Shaping a helical minibinder against a DUF5666 protein

A surface that mixes hydrophobic side chains with charged ones poses an awkward problem. A binder has to cover the greasy parts, yet every polar group it takes out of water along the way needs a new partner. The site considered here, on a DUF5666 domain-containing protein from Cryptosporangium, was such a surface, and the binder was a helical protein of 90 residues.

The target sequence was: MPSENLSAAPVIAIADVPVVRDRRRRGQQVELVGTIRGFDVTEGTVTIVDVQDGRRVHHELTVRLTAQATITVDGKRRVLSSLPFGQKLIVTGVLDGTVVTSGEVHALTLTGLFAV

The starting binder was: SRMEEIIRILRRIVEEAMKDENPFAKIAYELGRAFPTEEAIEEAIEASKEELIRLQAKVNRSPSEVDLRRLSLMKDAFLELKKMLRRARQ

Backbone model:
């Protein structure tokens, strides 16, 4: 019964580093699904609600789009101002606090949803 | 009718999920209990499409935060039903 009997030496004392949180250094990569509540063309942001992040639920997050962000609706490239209320938005990016910085967002209308 | 009965079940599940700390887990749990067979899941998918069309039209005419959330959670239910169907067909 030779399972792996080489012990790694992972004396990681993360528990010994209390509350050192620098979100800018370690922002969490996420893939989120939320519902579009609004957007701000000037700031390049989308507000989403009822967001599932794995097992965590966020009531509201702000998606900050990068300058080169791809925005699609039902697989077709669109502009930020065309995102309607109530659509599902799939967001890939880096979560830091209540802000997700993203270069890729995909909205699904009912047409796109039913095709899945 | 059977379609109306299934729609009523879906609406109840969404309303209960709206009150839950983890709505997505609640939806998955309740859908699995209510629609345990491939046939039931297929019927629920068709019912959810009908309800989604109605909810979207309502939101388009007169948006409210509650109706936007109902629409969002019903979309989550539809997606879960699709996953359940794929699992049932494996």
């Amino acid at each position: 019964m030779p399972s792996e009997n080489l012990s790694a030496a992972p004396v990681i004392a993360i528990a010994d580093v209390p509350v050192v949180r620098d979100r800018r250094r370690r922002g969490q990569q996420v893939e989120l699904v939320g519902t579009i509540r609004g957007f701000d063309v000037t700031e390049g942001t989308v507000t989403i609600v009822d967001v599932q992040d794995g097992r965590r639920v966020h009531h509201e997050l702000t998606v900050r789009l990068t300058a080169q962000a791809t925005i699609t609706v039902d697989g077709k490239r669109r502009v930020l101002s065309s995102l309607p209320f109530g659509q599902k938005l799939i967001v890939t990016g880096v979560l830091d606090g209540t802000v997700v910085t993203s270069g890729e967002v995909h909205a699904l209308t009912l047409t796109g949803l039913f095709a899945v | 009718s059977r379609m109306e009965e299934i729609i009523r079940i879906l609406r109840r599940i969404v309303e209960e999920a709206m009150k839950d700390e983890n709505p997505f887990a609640k939806i998955a749990y309740e859908l699995g209990r209510a629609f345990p067979t491939e046939e039931a899941i297929e019927e629920a998918i068709e019912a959810s499409k009908e309800e989604l069309i109605r909810l979207q039209a309502k939101v388009n005419r007169s948006p409210s935060e509650v109706d936007l959330r109902r629409l969002s959670l019903m979309k989550d239910a539809f997606l879960e039903l699709k996953k359940m169907l794929r699992r049932a067909r494996q």

All structures and binding outcomes below were computed by a predictive model, not measured. Each step made one or more replacements in the working design, meaning the best binder so far, and was judged against it.

The first step was D76S, in the binder's fourth helix, where the aspartate formed a salt bridge with target K88. The replacement boosted predicted affinity for the target and entered the working design. Serine still reached K88, now through a hydrogen bond. A carboxylate is costly to strip of water, so a small neutral hydroxyl may have satisfied the lysine more cheaply.

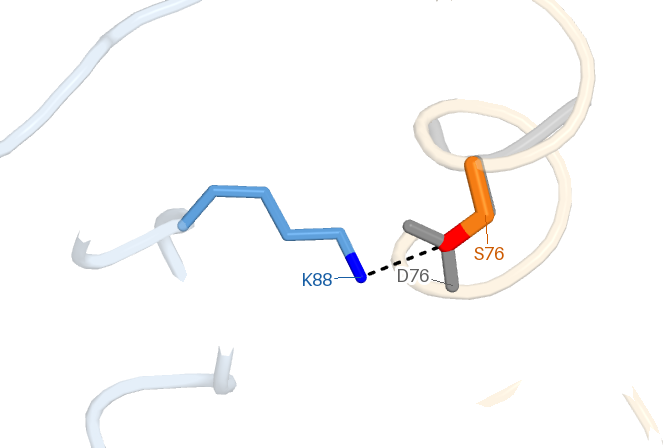
D76S is shown beside target K88, with the old side chain in gray, the new one in orange and the target in blue. Dashes in these pictures mark polar contacts in a single prediction; the text goes by what most predictions agree on, which may be fewer bonds.

Next came A25E, at a second-helix alanine with no consistent target contact. Under this replacement, modelled affinity held steady, and the alanine stayed. The glutamate only grazed target R55. Opposite charges that meet so loosely probably remain surrounded by water and gain little from each other.

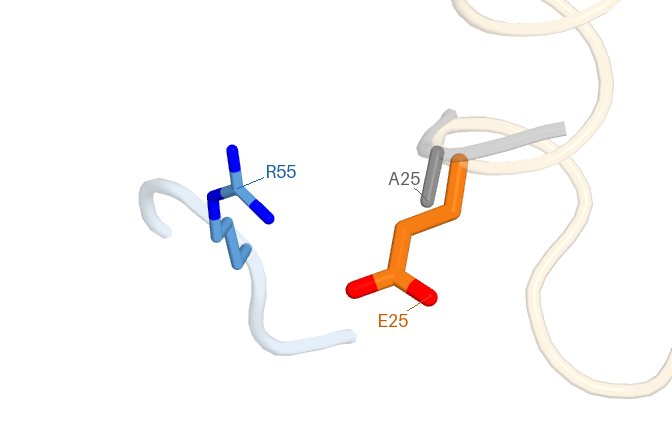
A25E is shown with target R55.

The third step was F24L+K58R+S76D. In the second helix, binder F24 lay against target D50, V51, Q52 and V57. Binder K58, in the third helix, had no regular partner, and S76 held its hydrogen bond to target K88. Predicted affinity turned out far lower, and the set was discarded. The variant could not be placed reliably on the target, leaving no new contacts to interpret. Restoring aspartate undid the earlier gain, and losing the broad aromatic ring may have added to the cost.

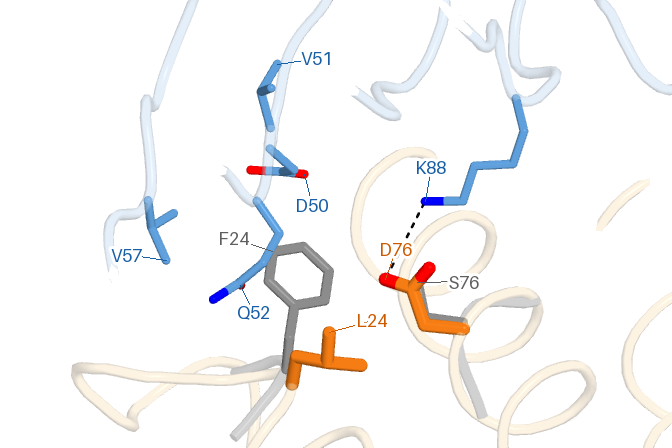
F24L and S76D are shown with target D50, V51, Q52, V57 and K88.

I53K+R69M changed a third-helix isoleucine that rested on target F114 and a fourth-helix arginine that lay against target D50 in a salt bridge. As far as predicted binding went, the pair was detrimental and was dropped. Lysine still touched F114, but methionine hardly reached D50. Contacts appeared around target F85 and G86, while binder F24 and S72 lost some of theirs. Either a charge beside the phenyl ring or the loss of a polar partner for D50 could have been responsible.

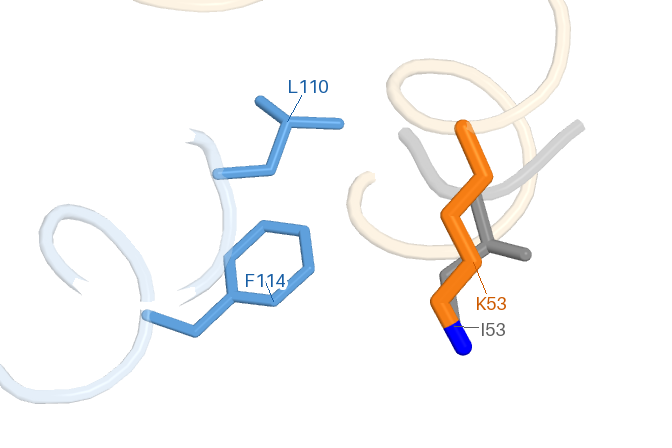
I53K is shown with target L110 and F114.

S48A+P63R altered a serine in the third helix and a proline in the following loop, neither in steady contact with the target. The pair boosted computed affinity and was carried forward. A48 made no contact either, whereas binder R63 and V59 now met target F85, and binder S72 settled against target D50. Alanine may have stabilized its helix, or removing proline may have let the loop adjust. The new arginine contact was not necessarily the cause.

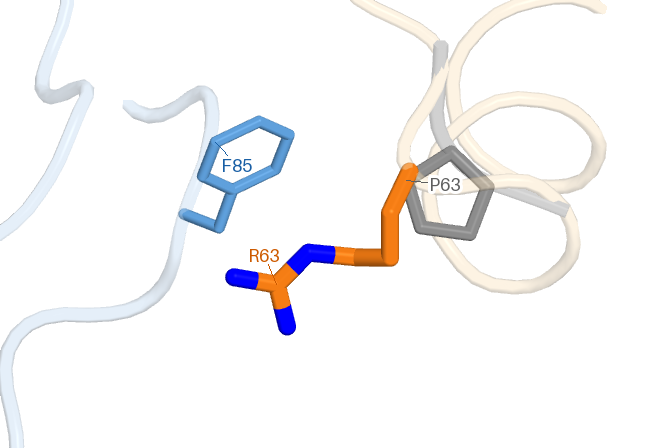
P63R is shown near target F85, with the old binder laid onto the new pose.

L52F+F78H involved two binder residues that shared target F114: L52 from the third helix, and F78 from the fourth, which also touched target L113. Under these replacements, predicted affinity went down sharply, and neither was kept. No dependable bound arrangement emerged. Plausibly the bulkier residue at 52 crowded the target helix, or the more polar histidine covered it poorly, but the step could not separate these effects.

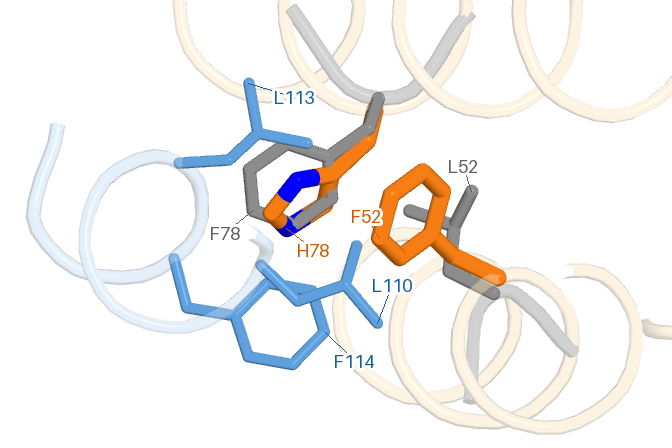
L52F and F78H are shown with target L110, L113 and F114, with the variant laid onto the earlier design's pose.

The seventh step, L52V, changed only the leucine that leaned on target F114. Modelled affinity turned out higher, and valine joined the working design. It kept the contact with F114, so the contacts alone did not explain the gain. One reading is that a shorter hydrophobic side chain let the binder and target helices fit together more comfortably.

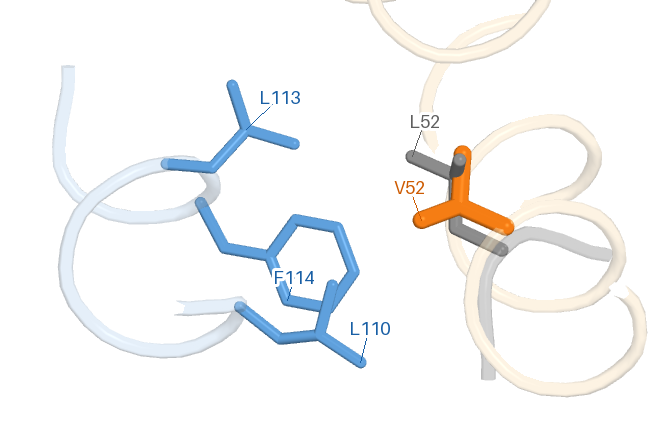
L52V is shown with target L110, L113 and F114.

D20E+L71V+K75Q followed. Binder D20 sat in a loop without a target partner, and L71 in the fourth helix just brushed target G86. One turn along, K75 hydrogen-bonded to target Q87 and the G86 backbone while lying against target K88 and L113. For predicted binding, the combination was beneficial, and all three were retained.

E20 and V71 behaved much like their predecessors. Q75 lost the bond to Q87 but kept the other contacts. Binder Q56 traded its own bond to Q87 for one to the target F85 backbone, and binder V52 reached target L110. Removing a positive charge beside target K88 offers a reasonable explanation, although K75Q was never tested alone.

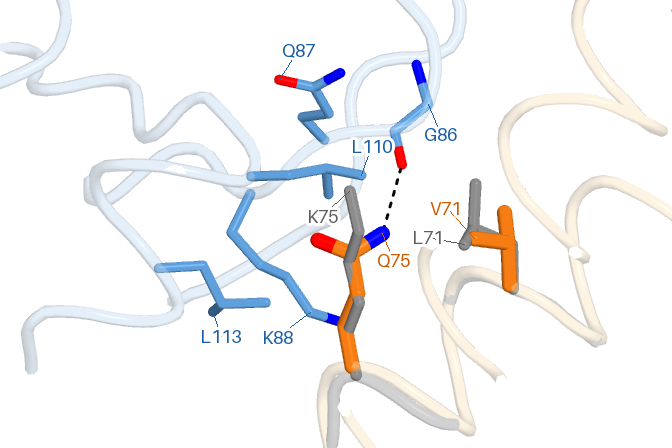
K75Q and L71V are shown with target G86, Q87, K88, L110 and L113.

K58R was then tried by itself, at the third-helix lysine that lacked a target partner. It spared predicted affinity, and the working design kept lysine. Arginine found no partner either, although binder R69 regained some packing against target D50. This exchange of like charges now looked an unlikely cause of the large loss in the third step.

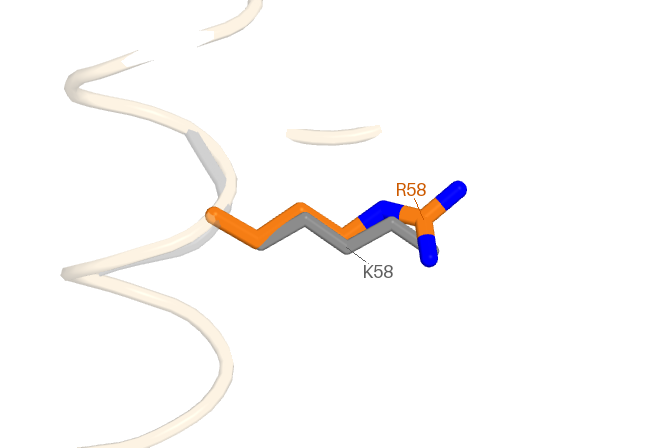
K58R is shown with no target residue near enough to be drawn.

L68N+L73Y replaced two fourth-helix leucines. L68 nestled among target R37, V49 and F85, and L73 touched target D50. Under the pair, expected affinity went down, so both leucines stayed. Asparagine made no lasting contact, while tyrosine remained against D50 and added a hydrogen bond to it. Binder Q56 also shifted its hydrogen bond from the target F85 backbone to Q87. Losing the hydrophobic cover at 68 seemed the likelier cause.

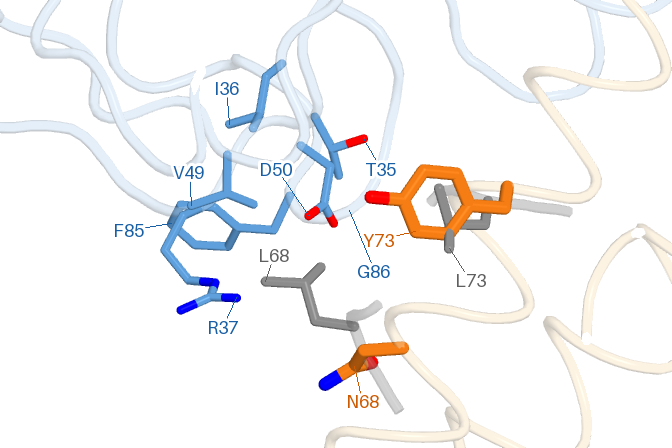
L68N and L73Y are shown with target residues including R37, V49, D50 and F85.

The next step isolated L73Y, at the leucine beside target D50. Computed affinity turned out essentially unchanged, and tyrosine was not adopted. It again hydrogen-bonded to D50, and binder N22 bonded to the target R55 backbone. Such bonds may merely have replaced bonds to water. The comparison pointed to L68N as the source of the preceding loss.

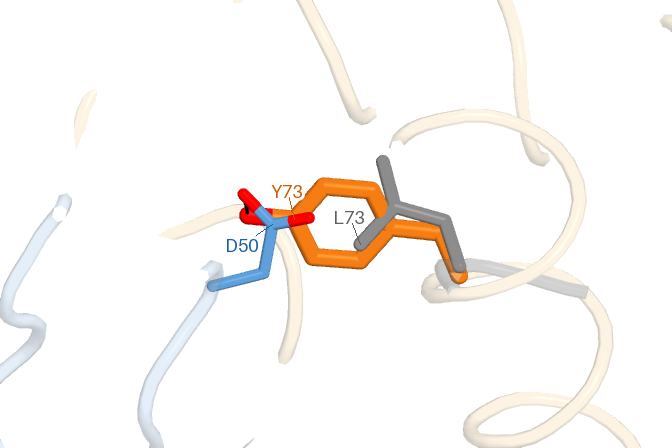
L73Y is shown with target D50.

R69H exchanged the fourth-helix arginine that formed a salt bridge with target D50. As far as modelled binding went, it was neutral, and arginine remained. Histidine lay against D50 and hydrogen-bonded to it. A full salt bridge therefore appeared dispensable here, at least when another polar contact took its place.

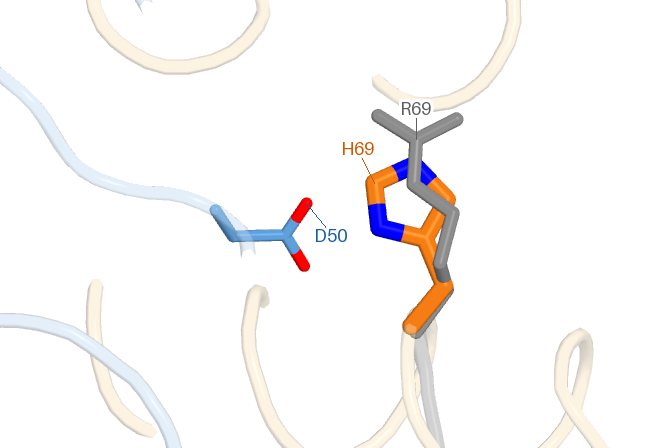
R69H is shown with target D50.

In K49L+S76L+K82Y, the original K49 reached from the third helix to rest on target F114. On the fourth helix, S76 bonded to target K88, and K82 to the backbone of target V116. The replacements severely compromised predicted affinity and were set aside. L49 still touched F114, but L76 scarcely met K88, and Y82 lay against V116 without the hydrogen bond. Binder I53 also moved from target F114 to L110. Giving up two polar contacts probably hurt, though no single replacement could be blamed.

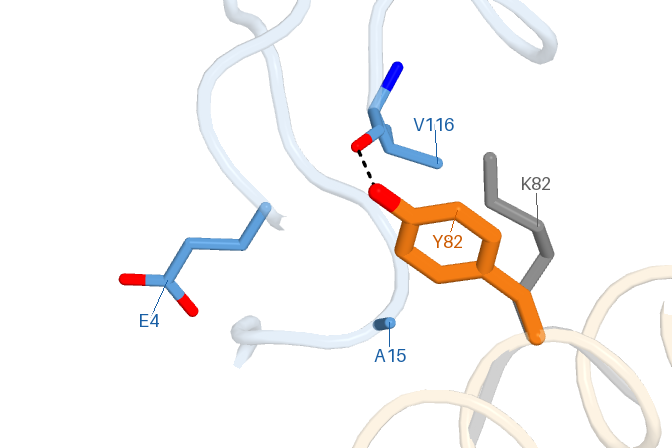
K82Y is shown with target E4, A15 and V116, with the old binder laid onto the new pose.

K58R+R63G combined the exchange at the uninvolved third-helix lysine with removal of the loop arginine that touched target F85. Under this pair, predicted affinity held steady, and the working design stood. Neither new residue engaged the target. The arginine's contact with F85 thus seemed to matter little, suggesting that the fifth step had gained from losing proline, introducing A48, or both.

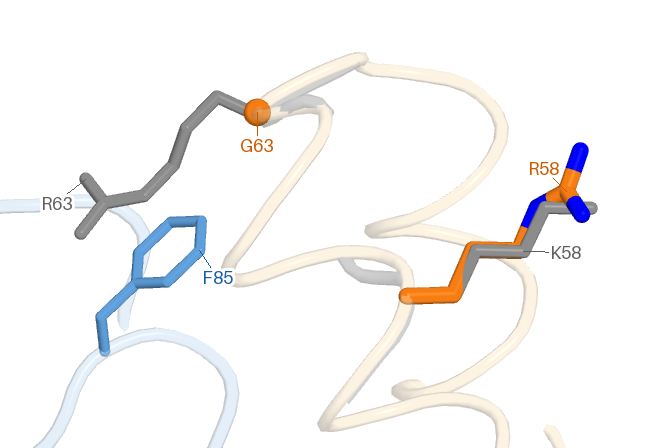
R63G and K58R are shown with target F85.

F78Y added a hydroxyl to the fourth-helix ring that covered target L113 and F114. Expected affinity turned out about the same, so phenylalanine stayed. Tyrosine preserved both contacts and hydrogen-bonded to the F114 backbone. The shared six-membered ring presumably did the useful work, with little net return from the extra bond.

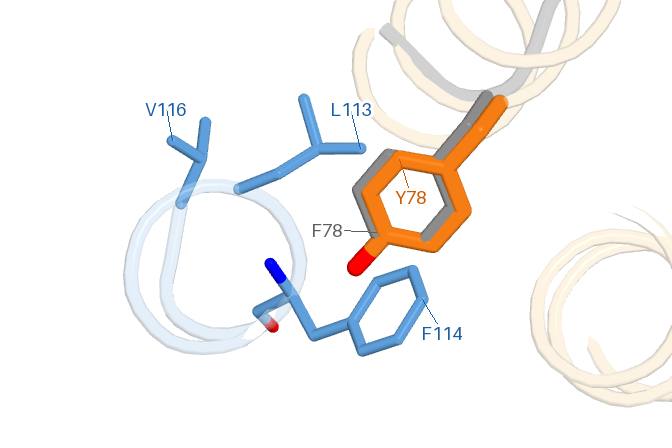
F78Y is shown with target L113, F114 and V116.

F24L+F78M+L79V changed three hydrophobic binder residues. F24 lay across target D50, V51, Q52 and V57, F78 against target L113 and F114, and its neighbor L79 against target L113 and V116. For predicted binding, the set was strongly detrimental and was rejected. L24 retained only Q52, and V79 hardly reached L113. M78 kept both partners, and binder K82 gained hydrogen bonds to the target backbone. Reduced cover over two separate patches was the likely cost, although the individual shares remained unknown.

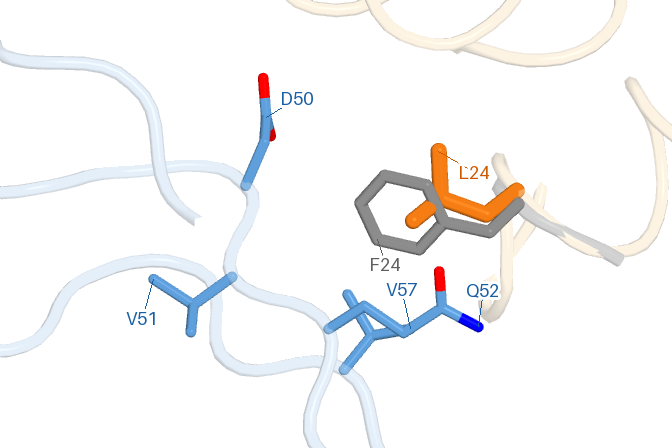
F24L is shown with target D50, V51, Q52 and V57.

The best design overall was the one established in the eighth step, carrying D20E+S48A+L52V+P63R+L71V+K75Q+D76S. Its predicted binding was far better than that of the starting binder, and its interface was modelled with confidence.

Its sequence was: SRMEEIIRILRRIVEEAMKEENPFAKIAYELGRAFPTEEAIEEAIEAAKEEVIRLQAKVNRSRSEVDLRRVSLMQSAFLELKKMLRRARQ

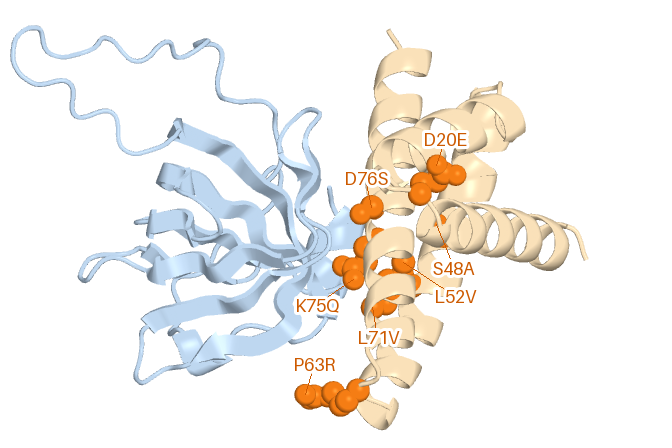
The whole final complex is shown with the target in pale blue, the binder in pale orange and the side chains that differ from the start as orange spheres.

Taken together, the predictions favored hydrophobic cover in three places. Binder position 24 suited phenylalanine across target D50 to Q52 and V57, and position 68 suited leucine among target R37, V49 and F85. The target's L110, L113 and F114 were best met by a compact valine at binder position 52, isoleucine at 53, phenylalanine or tyrosine at 78, and leucine at 79. The preferences at 24, 53 and 79 rested only on combined replacements and were less certain.

Between these patches, the predictions favored neutral polar residues near target K88, most clearly serine at binder position 76 and possibly glutamine at 75. Arginine or histidine at 69 served target D50, and lysine at 82 supplied a bond to the target backbone. The changes to avoid were aspartate at 76, a short polar residue at 68, and combinations that shrank the aromatic contacts, put bulk or polarity against target F114, or traded polar partners for greasy ones. Extra hydrogen bonds alone brought no predicted gain.